# A minibinder for a Bacillota 8-oxo-dGTPase

The target, 8-oxo-dGTPase from Bacillota: MQVIFYEFDVIDDEKLNFAVILTQYNDQWIYVKHKERQTWEIPGGRREPNESIENTARRELYEETGALTYNLSPLCVYSVKRGIDDESYGALYYSEVLELGPLPSVSEIGEIRIMQGLPSELTYPAIQPELYNKGLDKLYFRENK

The starting binder: QDPKLTPEDYKEMDAINEKAKKIIKELKAAGKSKEEIRLALLDFRIKHFKKFGPVRIRKLKAMKKNLEEALAQ

A model of the two together, with the target as the first chain:
């Protein structure tokens, strides 16, 4: 299994099937726990038919965290390669949340956590630390320009 | 009891989000505290979220009430 990173415009938009949002609130990160799981994830989800990848990010951010007012910016594209013919693509976003509302009742998320760094119990431990670290690198580069 | 939000509903929420950012900017410039801004945003959301269902409104009202109680201490 390998995580590969691309600049946002290098990969055709139609290949982007997931949005992952590094979500910051009060200088901490939001993580989500699905009702049927015991592990934490970076907010995100699968693109729906006829939906732009940015709208996937906006929809998942609200559905999974209850975020109401926020800034949203693209960071990069990633792929997860599990074999020669098994590669999937997603978009990595950053969000600064200015207003966090209640978790929607129809959400698949049972709980959110706001903390520094990464949780120890990750649903995707081979992927999500790579996304987190790459996202921090992209954010540091922006701040130091 | 609340409906699933449609793509058009999310488009409306995006427009409301931009208005909320403007409210935050104006209240910060007026020297309002973080808590005062959060209360104002909850009032704004309760006003504009009625079409999105009664459970969403009830949760917003509960969050506002909890914040008001915390501030009264």
């Amino acid at each position: 299994m390998q995580v590969i990173f691309y600049e946002f415009d290098v990969i055709d938009d139609e290949k982007l099937n997931f949005a992952v949002i590094l979500t910051q609130y009060n200088d901490q990160w939001i993580y989500v726990k699905h009702k049927e799981r015991q592990t934490w994830e970076i907010p995100g989800g699968r693109r729906e038919p006829n939906e732009s990848i940015e709208n996937t990010a906006r929809r998942e951010l609200y559905e999974e965290t209850g975020a109401l007012t926020y800034n949203l910016s693209p960071l990069c594209v990633y792929s997860v390669k599990r074999g020669i013919d098994d590669e999937s693509y997603g978009a990595l976003y950053y969000s600064e949340v200015l207003e966090l509302g209640p978790l929607p009742s129809v959400s698949e998320i049972g709980e959110i956590r706001i903390m520094q760094g990464l949780p120890s119990e990750l649903t995707y431990p081979a992927i999500q630390p790579e996304l987190y670290n790459k996202g921090l690198d992209k954010l540091y580069f922006r701040e130091n320009k | 009891q609340d409906p699933k939000l449609t793509p058009e509903d999310y488009k409306e929420m995006d427009a409301i989000n931009e208005k909320a950012k403007k409210i935050i900017k104006e209240l910060k410039a007026a020297g309002k505290s973080k808590e005062e801004i959060r209360l104002a945003l909850l009032d704004f959301r309760i006003k504009h979220f009625k079409k999105f269902g009664p459970v969403r409104i009830r949760k917003l009202k509960a969050m506002k009430k909890n914040l008001e109680e915390a501030l009264a201490q």

All structures and binding effects here were computed rather than measured, and could be mistaken.

## Around the target's L68, T69 and Y62

We began with H48E+F49Y, in the binder's helix 2. H48 had no lasting target contact, while F49 rested on the target's L68. This variant was predicted to bind more tightly than the start, and it became the working design. Y49 still rested on L68 and E48 found no partner, so the contacts left the gain unexplained.

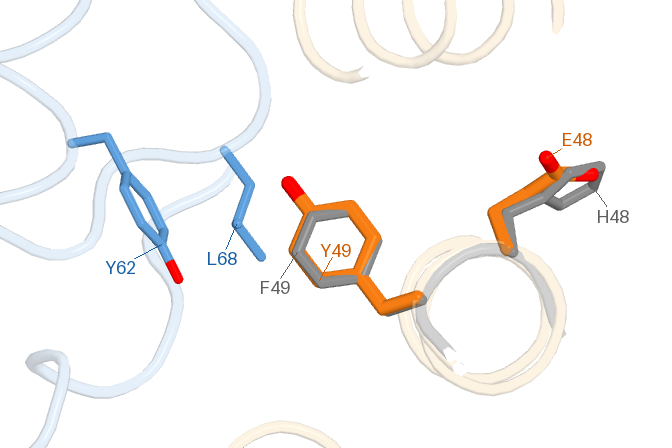
H48E+F49Y near the target's Y62 and L68, with old side chains gray, new ones orange and target residues blue. In every panel, a dashed line is a polar contact in that particular model; a bond that most other predictions lack is treated as absent in the text.

Round 2 brought L5T+R38I. L5, in the binder's opening loop, lay against the target's Y62, and R38, in helix 2, had no steady partner. Predicted binding was far weaker than the working design's. The variant could not be placed reliably on the target; polar threonine may have been a poor substitute for leucine against the ring.

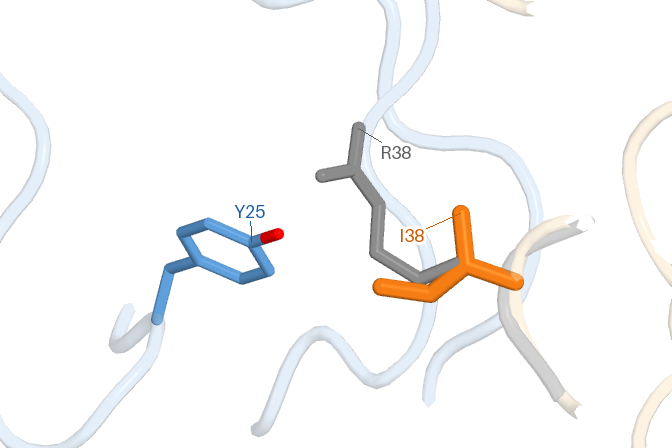
R38I, superposed on the working design, with the target's Y25.

Round 3 tried D14H+A20Y in helix 1. D14 only grazed the target's N55, R58 and Y70, whereas A20 sat against its T69. Modelled recognition of the target was much poorer. H14 packed against the target's R58, but Y20 hardly reached T69. Perhaps a ring was too big for the alanine's place.

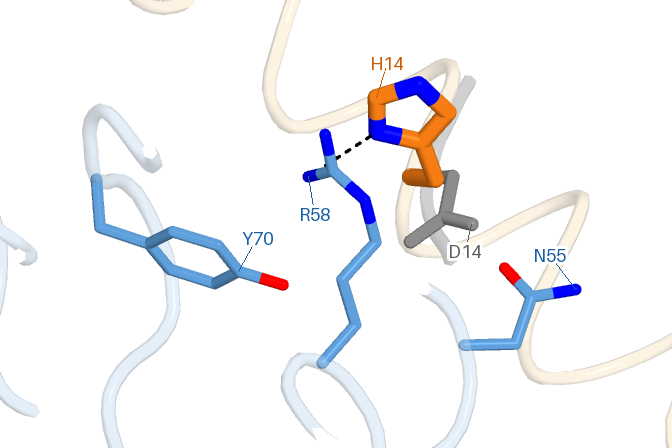
D14H with the target's N55, R58 and Y70.

Next came Q1N+R45H. Q1, at the binder's tip, held nothing. R45, in helix 2, packed against the target's L68 and E99, hydrogen-bonded to T69 and the L68 backbone, and formed a salt bridge with E99. The computed association was favored over the working design's, and both mutations were carried forward. N1 stayed free, and H45 kept only the L68 packing and the T69 bond, while the binder's N17 gained packing on the target's Y70. A compact polar ring may have fitted better, though neither mutation was tested alone.

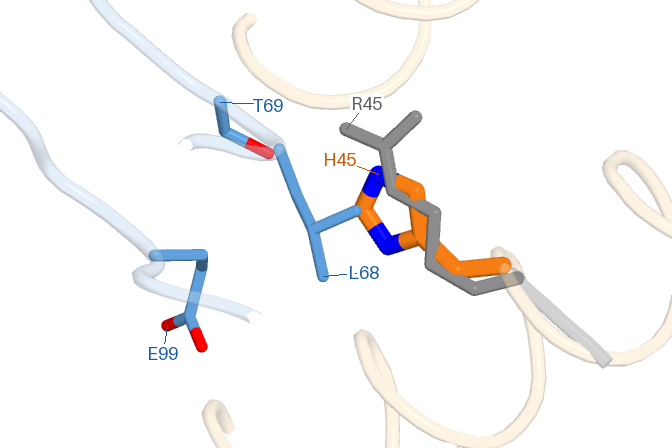
R45H with the target's L68, T69 and E99.

Round 5 combined H45L+K59D, replacing that histidine and a helix 3 lysine that lay on the target's P102 and bonded to its L103 backbone. The pair was predicted to make a poorer binder. L45 packed on T69 and D59 on P102, but their hydrogen bonds were gone and the binder shifted. Neither side chain could donate such a bond, which probably mattered.

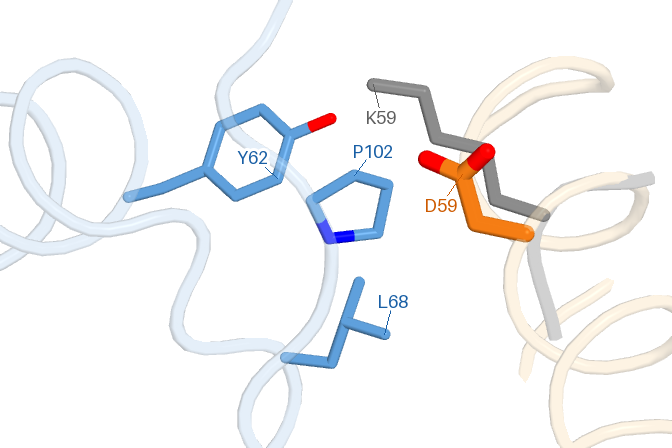
K59D with the target's Y62, L68 and P102, the earlier binder superposed on the variant.

## Helix 1 and the target's T69 to N71

Round 6 tried A20R+K34R. A20 sat on the target's T69, and K34, in helix 2, just brushed its N26. All told, the variant was expected to bind far more weakly. No dependable arrangement emerged, and a long, charged side chain at position 20 was the likelier cause.

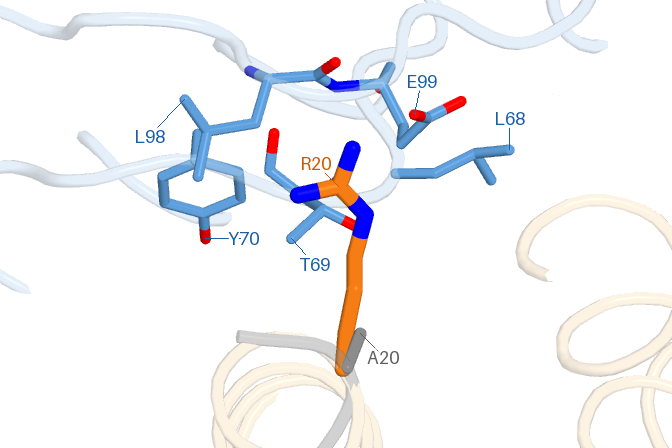
A20R, superposed on the working design, with the target's L68, T69, Y70, L98 and E99.

In round 7 came N17W+K21N, both in helix 1. N17 packed against the target's Y70 and bonded to its backbone, and K21 bonded to its N71. The variant was predicted to bind much less tightly, and its position was uncertain. Bulky tryptophan and short asparagine plausibly could not reproduce those bonds.

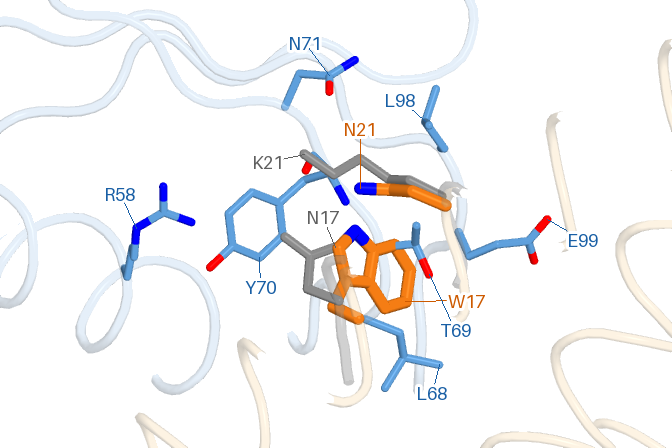
N17W+K21N, superposed on the working design, with the target's R58, L68 to N71, L98 and E99.

Round 8 tested M13N+L41K. M13, in helix 1, leaned on the target's Y62, and L41, in helix 2, on its E99. Computed binding was far weaker. The binder docked differently, with N13 bonding to the target's Y70 backbone and K41 forming a salt bridge with E99. New polar links apparently did not repay the loss of the original hydrophobic fit.

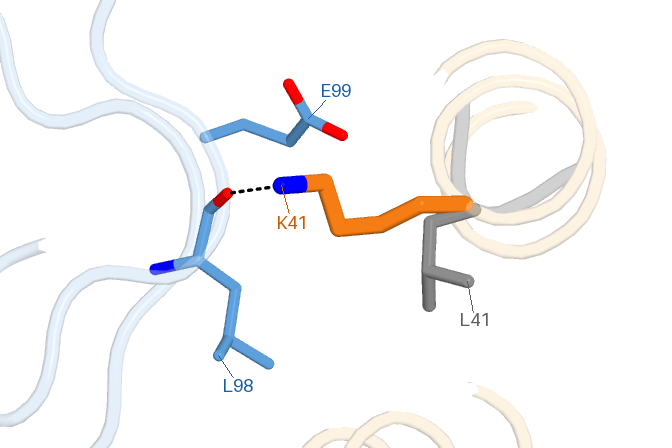
L41K with the target's L98 and E99, the earlier binder superposed on the variant.

Then came Y10N+N17D. Y10, in helix 1, lay along the target's R59 and bonded to its E63, while N17 held the Y70 backbone. Predicted recognition was much poorer, with no trustworthy placement. Asparagine lacks tyrosine's reach, and aspartate cannot donate a hydrogen bond as asparagine can; either could have been responsible.

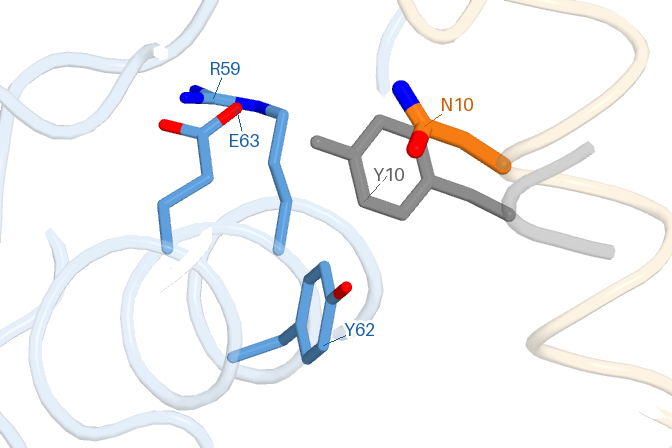
Y10N with the target's R59, Y62 and E63.

## The target's E99 and the P102 loop

Round 10 paired D2A+L41I. D2, in the opening loop, had no regular contact, and L41 rested on the target's E99. The modelled association was strongly disfavored. A2 grazed the target's S105 and V106, and I41 still met E99, but the binder's H45 traded its T69 bond for one to the L68 backbone. These modest changes did not readily explain so large a drop.

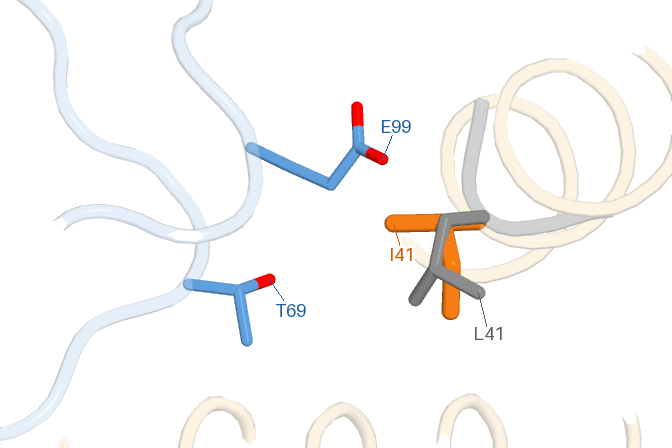
L41I with the target's T69 and E99.

Round 11 tried Y10L+K59W, changing the tyrosine that bonded to the target's E63 and the lysine that bonded to its L103 backbone. This was predicted to leave a poorer binder. L10 and W59 kept their packing on the target's R59 and P102, but both bonds vanished, as did the one from H45 to T69. Packing seemed insufficient, even with a new salt bridge from the binder's D14 to the target's R58.

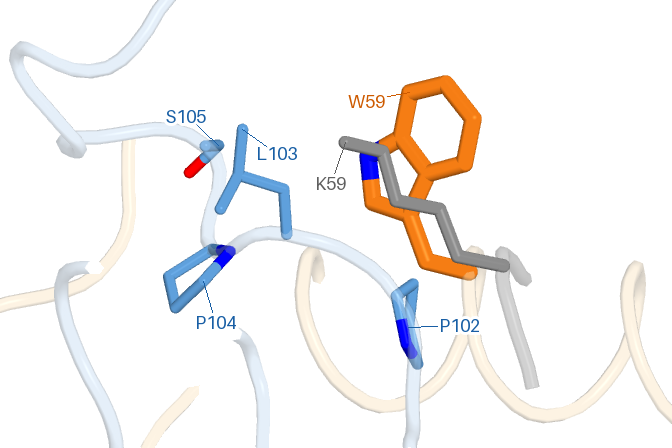
K59W with the target's P102, L103, P104 and S105.

Round 12 used A20V+L41F to enlarge the residues lying on the target's T69 and E99. Overall, the variant was computed to bind far more weakly. V20 stayed on T69 and F41 spread across L68, T69 and E99, but the binder's I24 left the target's L98 and H45 lost its T69 bond. The added bulk may have crowded this patch.

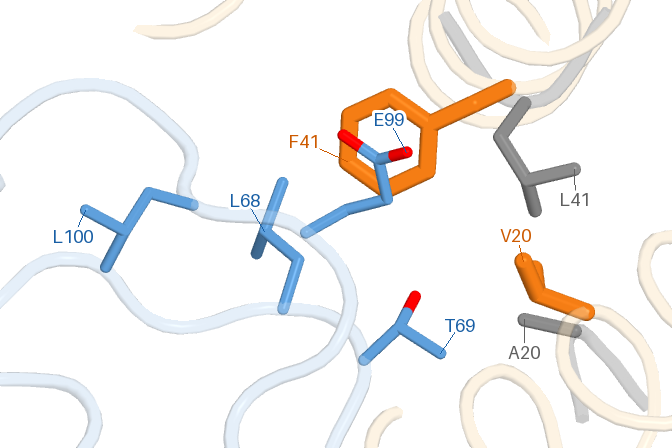
A20V+L41F with the target's L68, T69, E99 and L100.

Next was K34Y+R38A, in helix 2. K34 skimmed the target's N26, and R38 now skimmed its E99 and L100. The variant was predicted to bind much less tightly. Neither replacement held the target, the binder shifted, and H45 lost its T69 bond. Positive charge near E99 may have helped more than such faint contacts suggested.

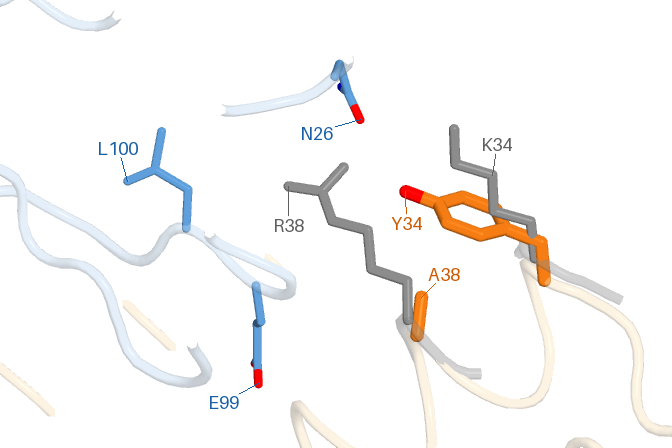
K34Y+R38A with the target's N26, E99 and L100.

Round 14 brought R38W+L60W, replacing that same arginine and a helix 3 leucine resting on the target's P102. Expected binding was far weaker. W38 only brushed the target's Y25, while W60 reached both L68 and P102. The binder's M63 came off the target's G101, and H45 bonded to E99 instead of T69, suggesting that bulk had disturbed the fit.

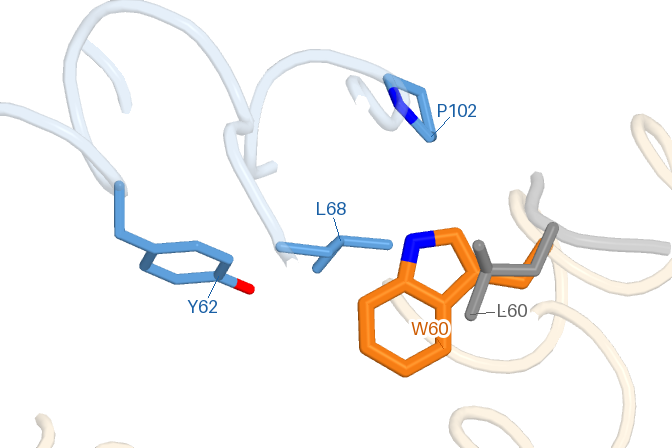
L60W with the target's Y62, L68 and P102.

Round 15 tried L41F+L60F, at the leucines on the target's E99 and P102. Computed recognition was much poorer, and the binder found no clear position. As in rounds 12 and 14, aromatic rings may have been too large for these sites.

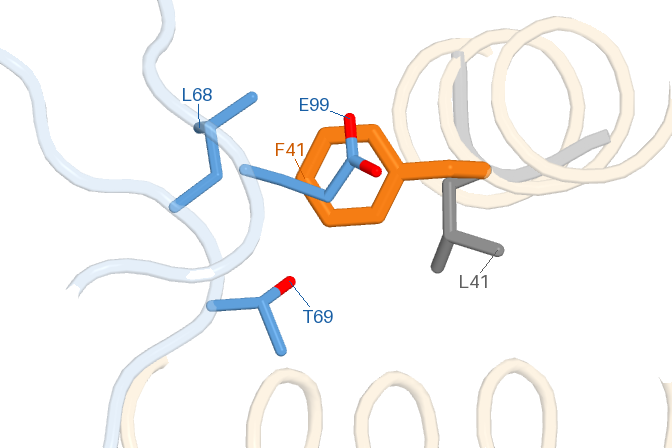
L41F, superposed on the working design, with the target's L68, T69 and E99.

## The target's Y70, N71 and Y62

Round 16 applied N17L+K21G to the helix 1 residues bonded to the target's Y70 backbone and N71. The predicted association was heavily disfavored. L17 packed on the target's T69 and Y70 without bonding, G21 held nothing, and the binder's A20 and H45 lost their links to T69. Besides the missing bonds, glycine may have loosened the helix.

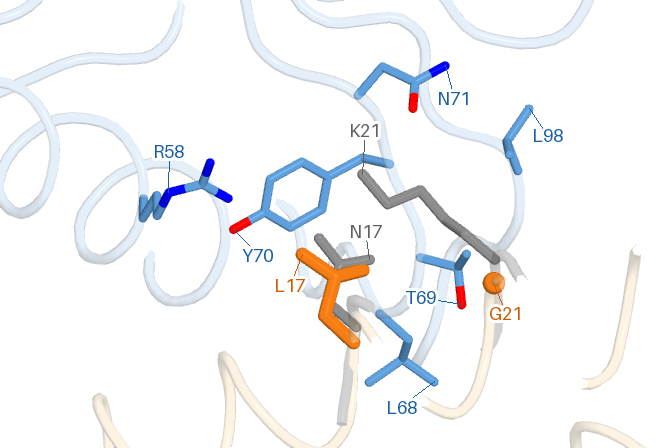
N17L+K21G with the target's R58, L68 to N71 and L98.

Round 17 changed the same bonding pair with N17R+K21Y. This was predicted to give a poorer binder. R17 bonded to the target's Y70 but brought positive charge close to its R58. Y21 packed on T69 and L98, giving up the N71 bond, and H45 lost its T69 bond. Repulsion and lost bonds probably outweighed the extra packing.

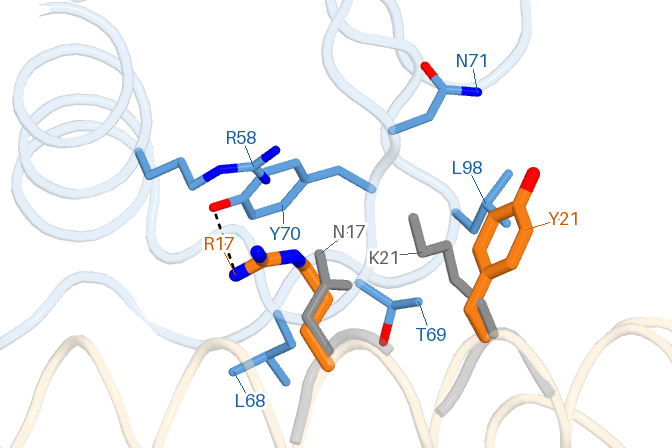
N17R+K21Y with the target's R58, L68 to N71 and L98.

Round 18 tested L5V+R56S. L5 packed against the target's Y62, and R56, in helix 3, hydrogen-bonded to it. On balance, modelled binding was weaker. V5 scarcely reached Y62 and S56 merely grazed the target's P102. The binder's Y10 and V55 picked up packing on Y62, apparently without making up for the shortened side chains.

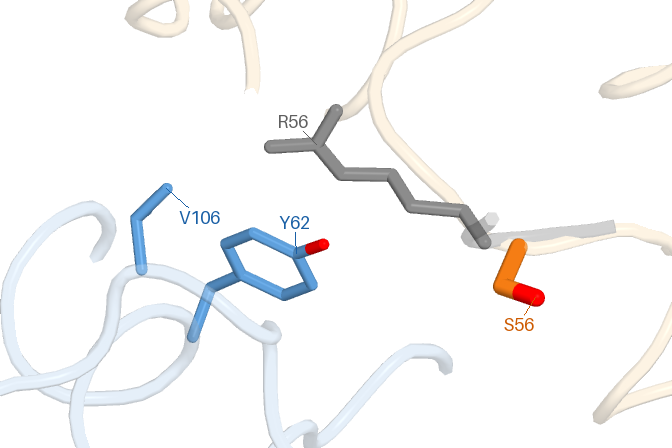
R56S with the target's Y62 and V106.

Round 19 tried N17R+K21R, again at the partners of the target's Y70 and N71. The variant was predicted to bind less tightly. R21 preserved the N71 bond, yet R17 again sat near the target's R58 and H45 again lost its T69 bond. That pointed toward R17 as the shared liability, without isolating it.

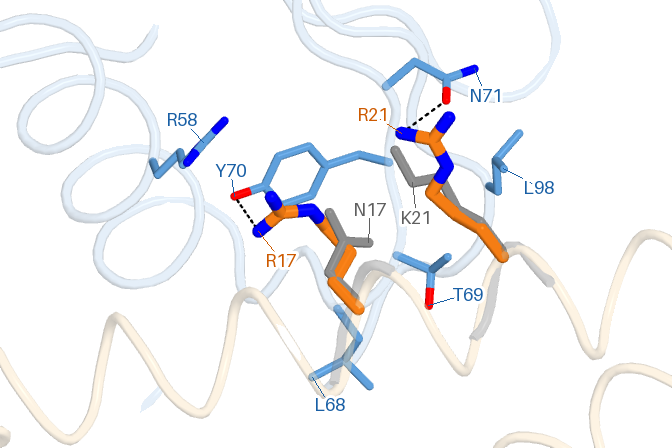
N17R+K21R with the target's R58, L68 to N71 and L98.

## The whole interface

The best design came from round 4 and carried Q1N+H48E+F49Y+R45H. It was predicted to bind far better than the start, with a confidently modelled interface.

Its sequence: NDPKLTPEDYKEMDAINEKAKKIIKELKAAGKSKEEIRLALLDFHIKEYKKFGPVRIRKLKAMKKNLEEALAQ

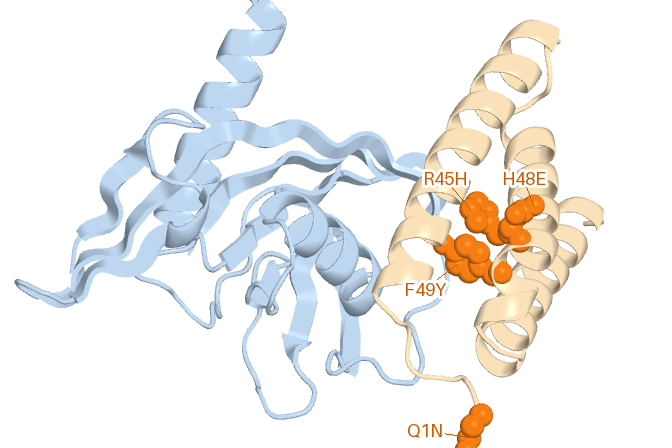
The final complex, with the target pale blue, the binder pale orange and side chains differing from the start as orange spheres.

Since mutations came in pairs, preferences at single positions remained inferences. Around the target's L68 and T69, the predictions favored a binder with histidine at 45, tyrosine at 49 and a small alanine at 20. Many weaker variants lost the bond from H45 to T69. Along helix 1 they favored hydrogen bonders of suitable reach: Y10 for the target's E63, N17 for its Y70 backbone and K21 for its N71.

The target's Y62 was best served by the binder's hydrophobic L5 and M13 and the long, polar R56. Its stretch from L98 to L103 suited the binder's nonaromatic I24, L41, L60 and M63, with K59 bonding to the backbone and R38 retained nearby.

The predictions disfavored extra bulk at binder positions 20, 41 and 60, positive charge near the target's R58, and trading hydrogen bonds for packing alone. What they favored was a close fit, which additional contacts did not guarantee.